# Side-chain choices in a minibinder for methyltransferase H

The target is ribosomal RNA large subunit methyltransferase H from an Oceanospirillales bacterium, possibly a single domain of it.

Target sequence: MKIRLLTVGQKMPKWVQQTFSDYNNRLPKNQQIQLLEIAPVHRAKTMNTQKAMQIEGQNILAAIKPHEKVIIFDEHGKAVSTKYLANSIKNWQLQAQDVALIIGGADGFSQQVKEKADATWSLSQLTFPHPLVRVIVMEQIYRAYSLIANHPYHRE

Starting minibinder, 86 residues: RRRYSDEAFDLFAEFLRENEDYLRDYFRDNGNDPDRFFDFFDRKFDESPGIDAIEFFRFMLDFYTYFQESRERGSLDLDEFLRRVR

Folding the sequences together gives this model.
Amino acid sequence: MKIRLLTVGQKMPKWVQQTFSDYNNRLPKNQQIQLLEIAPVHRAKTMNTQKAMQIEGQNILAAIKPHEKVIIFDEHGKAVSTKYLANSIKNWQLQAQDVALIIGGADGFSQQVKEKADATWSLSQLTFPHPLVRVIVMEQIYRAYSLIANHPYHRE
Amino acid sequence: RRRYSDEAFDLFAEFLRENEDYLRDYFRDNGNDPDRFFDFFDRKFDESPGIDAIEFFRFMLDFYTYFQESRERGSLDLDEFLRRVR
């Protein structure tokens, strides 16, 4: 079972890159998350936000592998706890189900991406700057794996 | 419950105390502008070589959460925050 994180955004600040890498390196090699960065579309004065989102959406769809379960993160999605994420990961391991976790651009997802998604999740009630979202996702994955490893029947 | 090493906590406490006027001005003048909050912490990370990135991230999140709670209360008490996370 493999988890990939597809995120719109490149050339992140050093702090973001370092923190993501540090969390990922705490996982065993066979559990480490593969990060795929998708180029953001530049929003010039003449570029419509909806058109930029459509182009980013096309690039997201092209990067998804045929057998992956697709989960997008959106602040309006289903609120999921670390325990819920841990149980989901256990089920994906049991099913040998590959997963694509997706973070959109600053303005969110095109309709085509929303229609492709098997689930839409939210990790926090707080609104975060876009560069932090990938670190929060990675931190939650790390905590979920830690929960699985420390308590096979899950701590209540 | 211990969230930080003693060295990291002392560094974070000094960081908040050195920037108290900025943080209080930001508290009064900004709604909930996460981008300005992020930019402030990102700049300070660059100025603090050798700091553990995960501990700095956790500190930033703990402080951001406290900051939002403080806006609901209408007051910001940095010493209370530091006591809470020690």
């Amino acid at each position: 079972m493999k988890i990939r994180l597809l995120t719109v955004g490149q050339k992140m600040p050093k702090w973001v890159q370092q923190t993501f890498s540090d969390y990922n390196n705490r996982l065993p090699k066979n559990q480490q998350i593969q990060l795929l960065e998708i180029a953001p579309v530049h929003r010039a004065k003449t570029m419509n936000t909806q058109k930029a989102m459509q182009i980013e959406g096309q690039n997201i769809l092209a990067a998804i592998k045929p057998h992956e379960k697709v989960i997008i993160f959106d602040e309006h999605g289903k609120a999921v706890s670390t325990k819920y994420l841990a149980n989901s990961i256990k089920n994906w391991q049991l099913q040998a189900q590959d997963v694509a976790l997706i973070i959109g651009g600053a303005d969110g997802f095109s309709q085509q991406v929303k229609e492709k998604a098997d689930a839409t999740w939210s990790l926090s009630q707080l609104t975060f700057p876009h560069p932090l979202v990938r670190v929060i996702v990675m931190e939650q994955i790390y905590r979920a794996y830690s929960l699985i490893a420390n308590h096979p029947y899950h701590r209540e | 419950r211990r969230r930080y090493s003693d060295e990291a906590f002392d560094l974070f406490a000094e960081f908040l105390r050195e920037n108290e006027d900025y943080l209080r001005d930001y508290f009064r003048d900004n709604g909930n502008d996460p981008d300005r909050f992020f930019d402030f912490f990102d700049r300070k990370f660059d100025e603090s070589p050798g700091i553990d990135a995960i501990e700095f991230f956790r500190f930033m999140l703990d402080f951001y959460t406290y900051f939002q709670e403080s806006r609901e209360r209408g007051s910001l008490d940095l010493d209370e925050f530091l006591r809470r996370v020690r």

The target's site includes helical residues W15, V16, Q18, T19, D22, Y23 and R26, a second helical group of H130, P131, L132, V135, I136 and E139, and loop residues P13 and L126 to P129. The binder faces it with helix 2, including positions 34 to 45, and helix 3, including positions 53 to 68. Every structure and outcome here is a model's prediction, untested by experiment. Each round modifies the running best, initially the starting design.

## Where helices 2 and 3 meet the target

Binder L61, in helix 3, rests against target F128. What does L61->R do? The design scores level with the running best and is not kept. Arginine forms a salt bridge with target E139 but gives up F128, so the gain and loss may cancel.

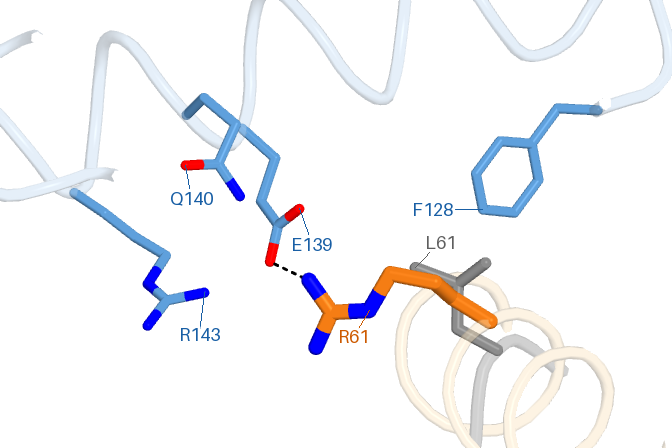
L61->R near target F128, E139, Q140 and R143, with the old side chain gray, the new one orange and target residues blue. Only one of the repeated predictions is pictured each time, with dashes for its possible hydrogen bonds; some don't hold up in repeat predictions, and the text doesn't count them.

Binder F38, in helix 2, touches target P13, W15, V16, P129, P131 and L132. How does F38->I fare? It is predicted to bind far more weakly and is dropped. Isoleucine makes no lasting target contact, and the binder sits differently. A short, branched side chain probably cannot bridge the two stretches of target that the ring spans.

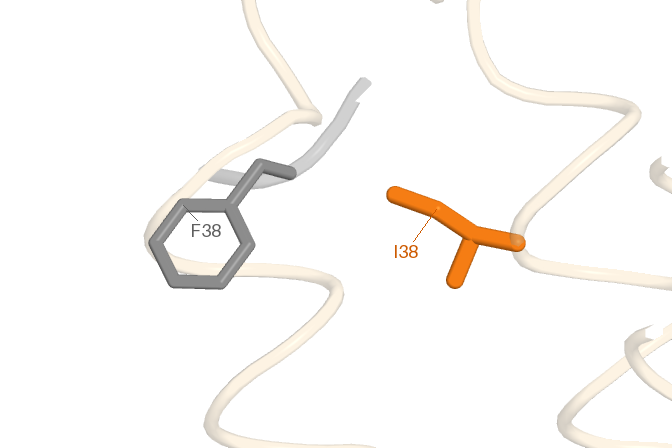
F38->I, with the old binder overlaid on the new pose and no target residue near enough to draw.

Binder A53, in helix 3, lies against target Q18 and T19. What follows from A53->M? The variant is inferior by the score and is set aside. Methionine reaches target W15 and Q18 but leaves T19, and contacts shift farther along the helix. A long side chain may disturb the helix's close seating here.

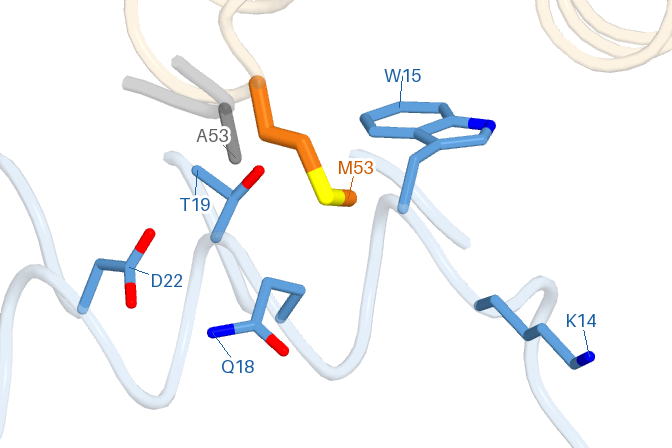
A53->M among target K14, W15, Q18, T19 and D22.

In binder helix 2, F41 touches target W15 and D42 touches target P13. What is the effect of F41->G/D42->E? The pair is less likely to bind, by the model, and is discarded. Neither new residue holds a contact, and the binding orientation changes. Glycine removes a ring and tends to destabilize helices, but either replacement could be responsible.

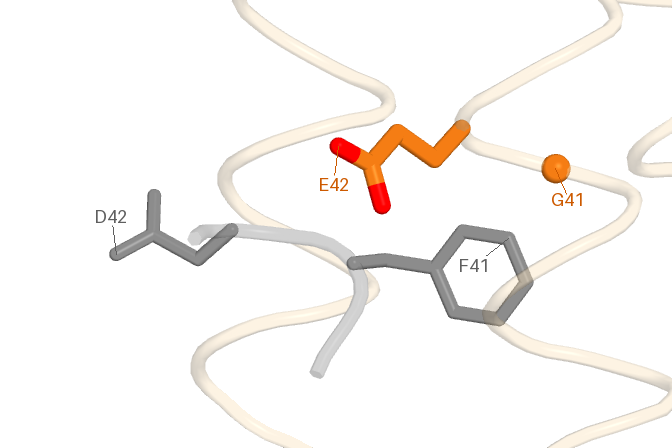
F41->G/D42->E, with the old binder overlaid on the new pose and no target residue within drawing range.

Binder F38 spans its hydrophobic patch, while Y64 in helix 3 touches target L126 and F128 and hydrogen-bonds to the T127 backbone. What happens when F38->Y/Y64->F adds one hydroxyl and removes another? The design scores below the running best, which stays. Y38 retains only target P129 and P131; F64 lies on F128 and P129 without the hydrogen bond. Either loss could explain the result.

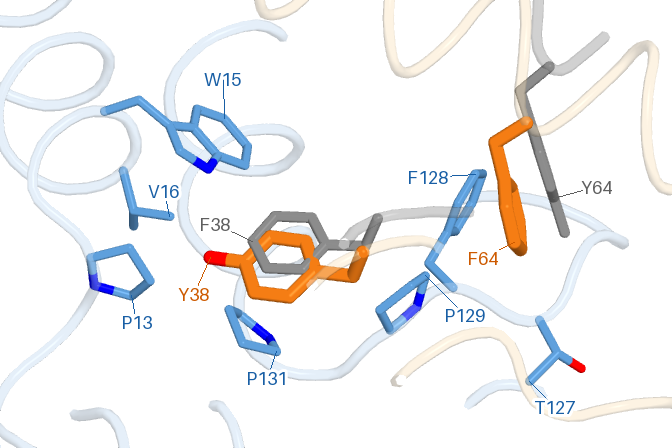
F38->Y/Y64->F with target P13, W15, V16, T127, F128, P129 and P131.

Binder F57, in helix 3, contacts target W15, T19, Y23, L132, V135, I136 and E139, one turn from where binder A53 meets Q18 and T19. How does A53->G/F57->V compare? Predicted binding is much weaker, and the pair is dropped. Glycine only grazes target T19, and valine keeps just W15, T19 and V135. The smaller side chains probably leave the surface underfilled, though their effects cannot be separated.

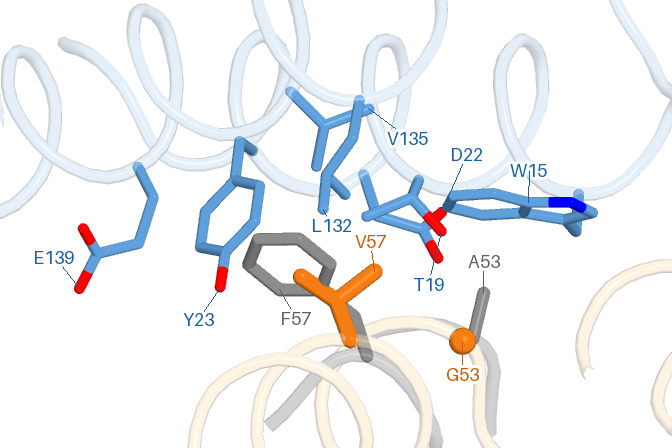
A53->G/F57->V facing target W15, T19, D22, Y23, L132, V135 and E139.

Binder D42 sits by target P13, and binder L61 by target F128. What comes of D42->S/L61->R? This design is predicted to bind more tightly and becomes the running best, carrying both replacements forward. Serine hydrogen-bonds to target W15, while arginine pairs with E139 and this time also keeps F128. Since L61->R alone changed little, the gain probably comes from serine or from the combination.

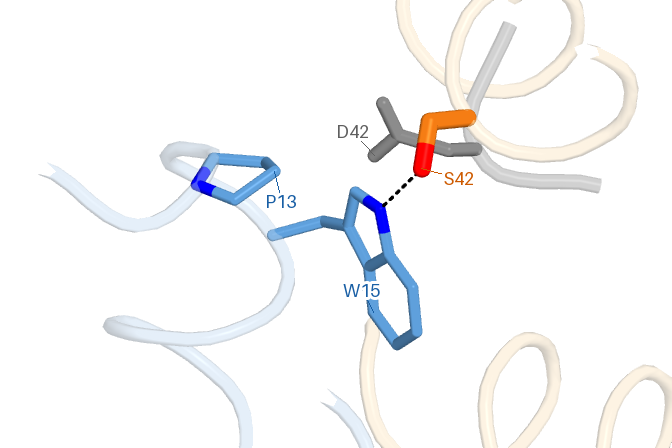
D42->S beside target P13 and W15.

## Helix 3 and the surfaces around it

Binder Q68 touches target L126 at the edge of the site. Does Q68->M make a difference? The score is essentially unchanged, so glutamine stays. Methionine touches the same leucine, suggesting that extra hydrophobicity buys little at this rim position.

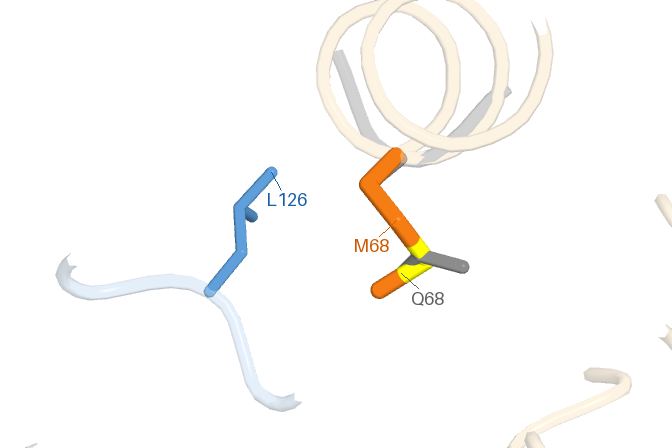
Q68->M next to target L126.

Binder S42 hydrogen-bonds to target W15, and binder F57 covers the surface between target W15, Y23 and I136. How does S42->L/F57->L perform? It scores far below the running best and is discarded. L42 touches W15 without a hydrogen bond, and L57 keeps the ring's partners except I136. Elsewhere, binder F38 loses target P13, W15 and V16, and binder R61 approaches the like-charged target R143. The cost may lie in this wider rearrangement, which neither replacement can be singled out for causing.

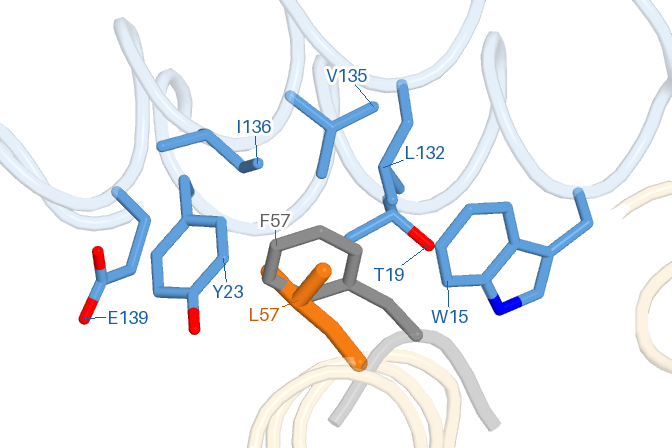
F57->L among target W15, T19, Y23, L132, V135, I136 and E139.

Binder A53 touches target Q18 and T19, now with a backbone hydrogen bond to T19, and binder F57 lies in its largely nonpolar hollow. What does A53->H/F57->N bring? The model finds it much less likely to bind, and it is not kept. Histidine gains a hydrogen bond to target D22, but asparagine reaches only W15 and T19, and binder I54 loses target D22 and Y23. The new polar contact apparently cannot offset the lost packing.

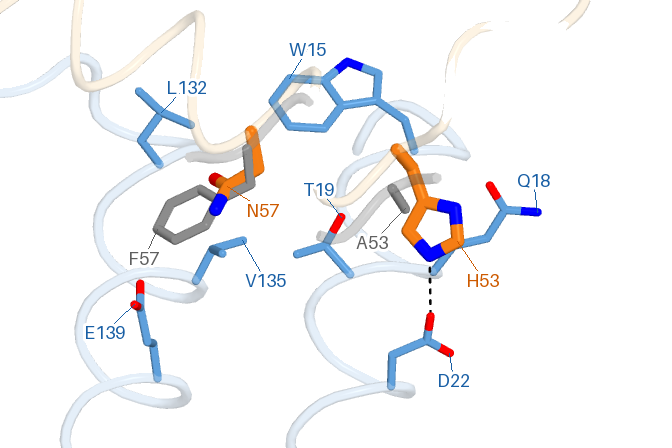
A53->H/F57->N with target W15, Q18, T19, D22, L132, V135 and E139.

Binder F38 and F57 both touch target W15 and L132, from different helices. Where does F38->K/F57->V leave the design? It is far inferior by the score and is dropped. The model cannot place the binder reliably, so no new contacts can be described. Losing both rings plausibly removes much of the hydrophobic fit.

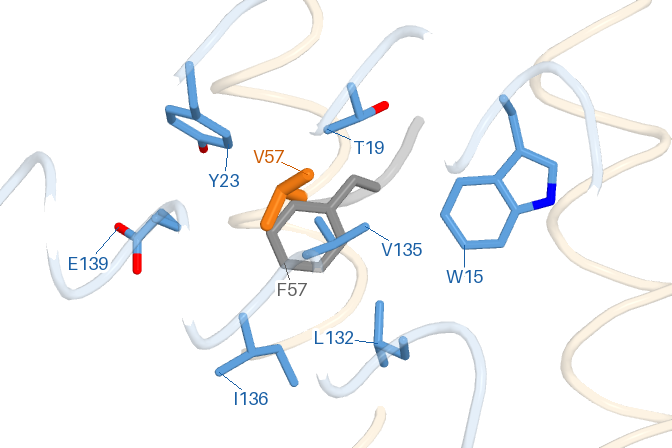
F57->V with target W15, T19, Y23, L132, V135, I136 and E139.

Binder I54, in helix 3, leans on target D22 and Y23. What does removing one carbon with I54->V do? Predicted binding is about the same, and isoleucine remains. Valine touches target T19 and D22 instead, while binder A53 shifts its packing from T19 to W15. Either branched side chain seems adequate.

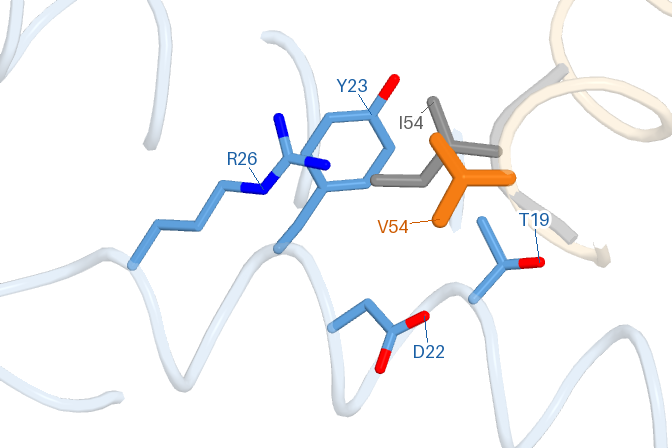
I54->V near target T19, D22, Y23 and R26.

## Around target W15

Binder F45 in helix 2 and F56 in helix 3 both touch target W15. What is the result of F45->I/F56->I? The variant scores on a par with the running best and is not adopted. I56 still meets W15, while I45 has no persistent contact. Neither ring appears essential, although new contacts from binder A53 to target W15 and binder D35 to the target H130 backbone may compensate.

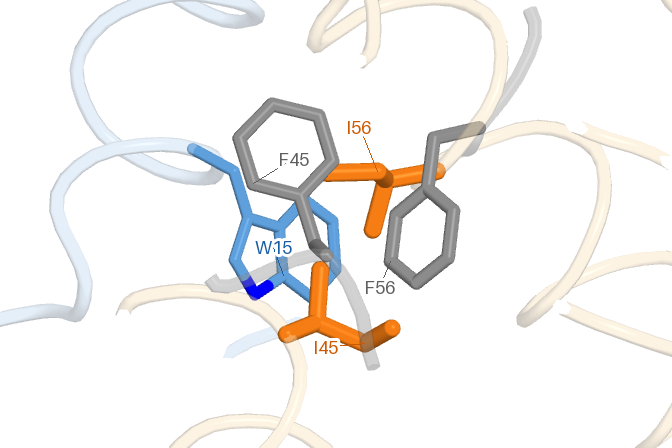
F45->I/F56->I around target W15.

Binder A53 sits against target Q18 and T19, with its backbone hydrogen bond to the latter. How does A53->T compare? The model rates it about equally likely to bind, so alanine stays. Threonine keeps that bond, touches target W15 and Q18, and adds a hydrogen bond to D22. It seems compact enough to fit where methionine did poorly, but the contacts do not explain why the extra bond brings no gain.

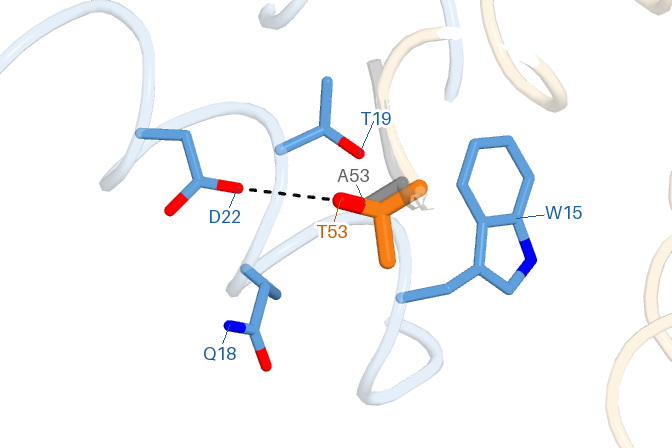
A53->T beside target W15, Q18, T19 and D22.

Binder F45 borders target W15, while binder F57 extends from W15 to L132 and I136. What happens with F45->M/F57->M? Binding is predicted to be weaker, and the pair is set aside. M45 keeps W15, but M57 misses L132 and I136, and binder F38 also loses target L132. Thinner coverage of this nonpolar patch is a plausible cause, though neither replacement is tested alone.

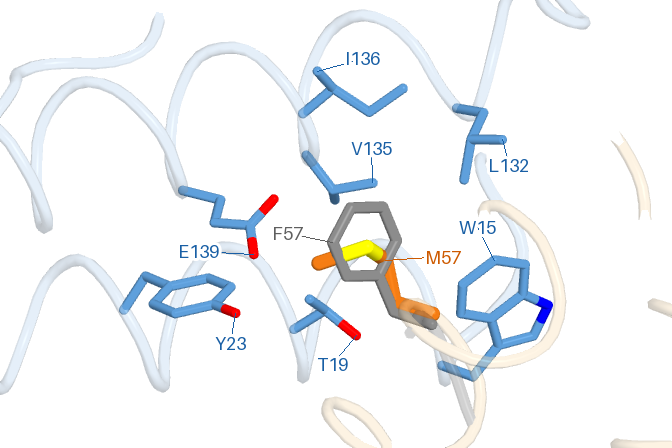
F57->M against target W15, T19, Y23, L132, V135, I136 and E139.

Binder F45 has target W15 as its only partner. What does F45->K do? The design is superior by the score and becomes the running best. Lysine still lies against W15, so the contacts alone do not explain the gain. Its carbon chain may preserve the packing while its charged tip suits the solvent or the tryptophan's electron-rich ring.

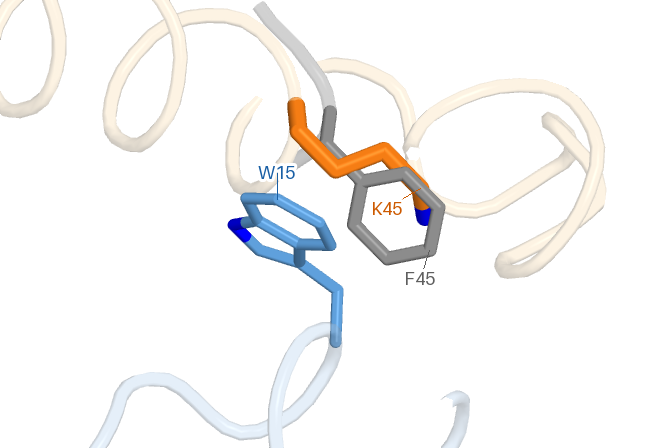
F45->K alongside target W15.

Binder F38 still bridges target P13, W15 and V16 to P129, P131 and L132. How does F38->E fare? It scores far below the running best and is dropped. Glutamate keeps only P129 and P131, and binder D52 comes close to the like-charged target D22. A carboxylate is probably costly to bury on this nonpolar patch, and it covers less than the ring.

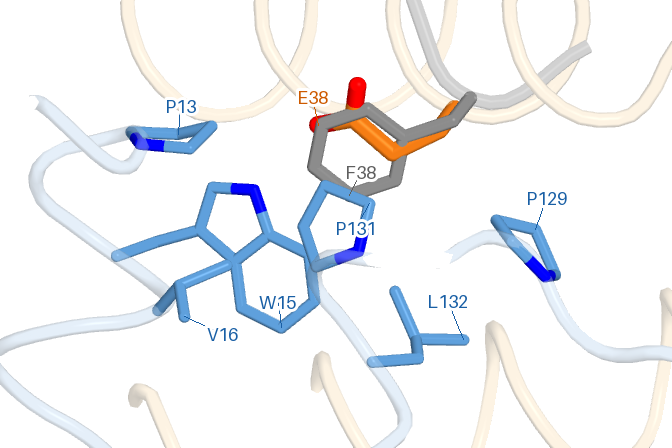
F38->E facing target P13, W15, V16, P129, P131 and L132.

## The interface as a whole

The best design overall carries D42->S/F45->K/L61->R. It scores above the starting design, and its interface is predicted with confidence.

Final sequence: RRRYSDEAFDLFAEFLRENEDYLRDYFRDNGNDPDRFFDFFSRKKDESPGIDAIEFFRFMRDFYTYFQESRERGSLDLDEFLRRVR

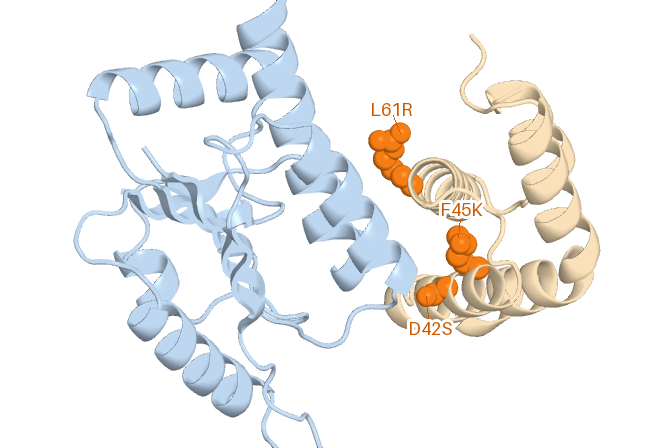
The final complex, with the target pale blue, the binder pale orange and side chains that differ from the start as orange spheres.

The predictions favor two phenylalanines at the heart of the binder's interface. F38 joins the target's W15 region to P129, P131 and L132, while F57 covers target T19, Y23, L132, V135, I136 and E139. Every variant replacing either scores lower, though the evidence for F57 comes entirely from paired replacements.

Around target W15, the model favors a small hydrogen-bonding serine at binder position 42 and lysine at 45, with nonpolar support from 56 and 60. Serine's gain appears alongside binder R61, which pairs with target E139 and lies on F128. Binder position 53 suits compact alanine or threonine, 54 accepts isoleucine or valine, and 68 takes glutamine or methionine. Binder Y64 supplies a hydrogen bond to the target T127 backbone, though its value is never isolated.

By these predictions, the changes to avoid are a short branched or acidic side chain at binder position 38, a long one at 53 and, less certainly, loss of the rings at 57 and 41.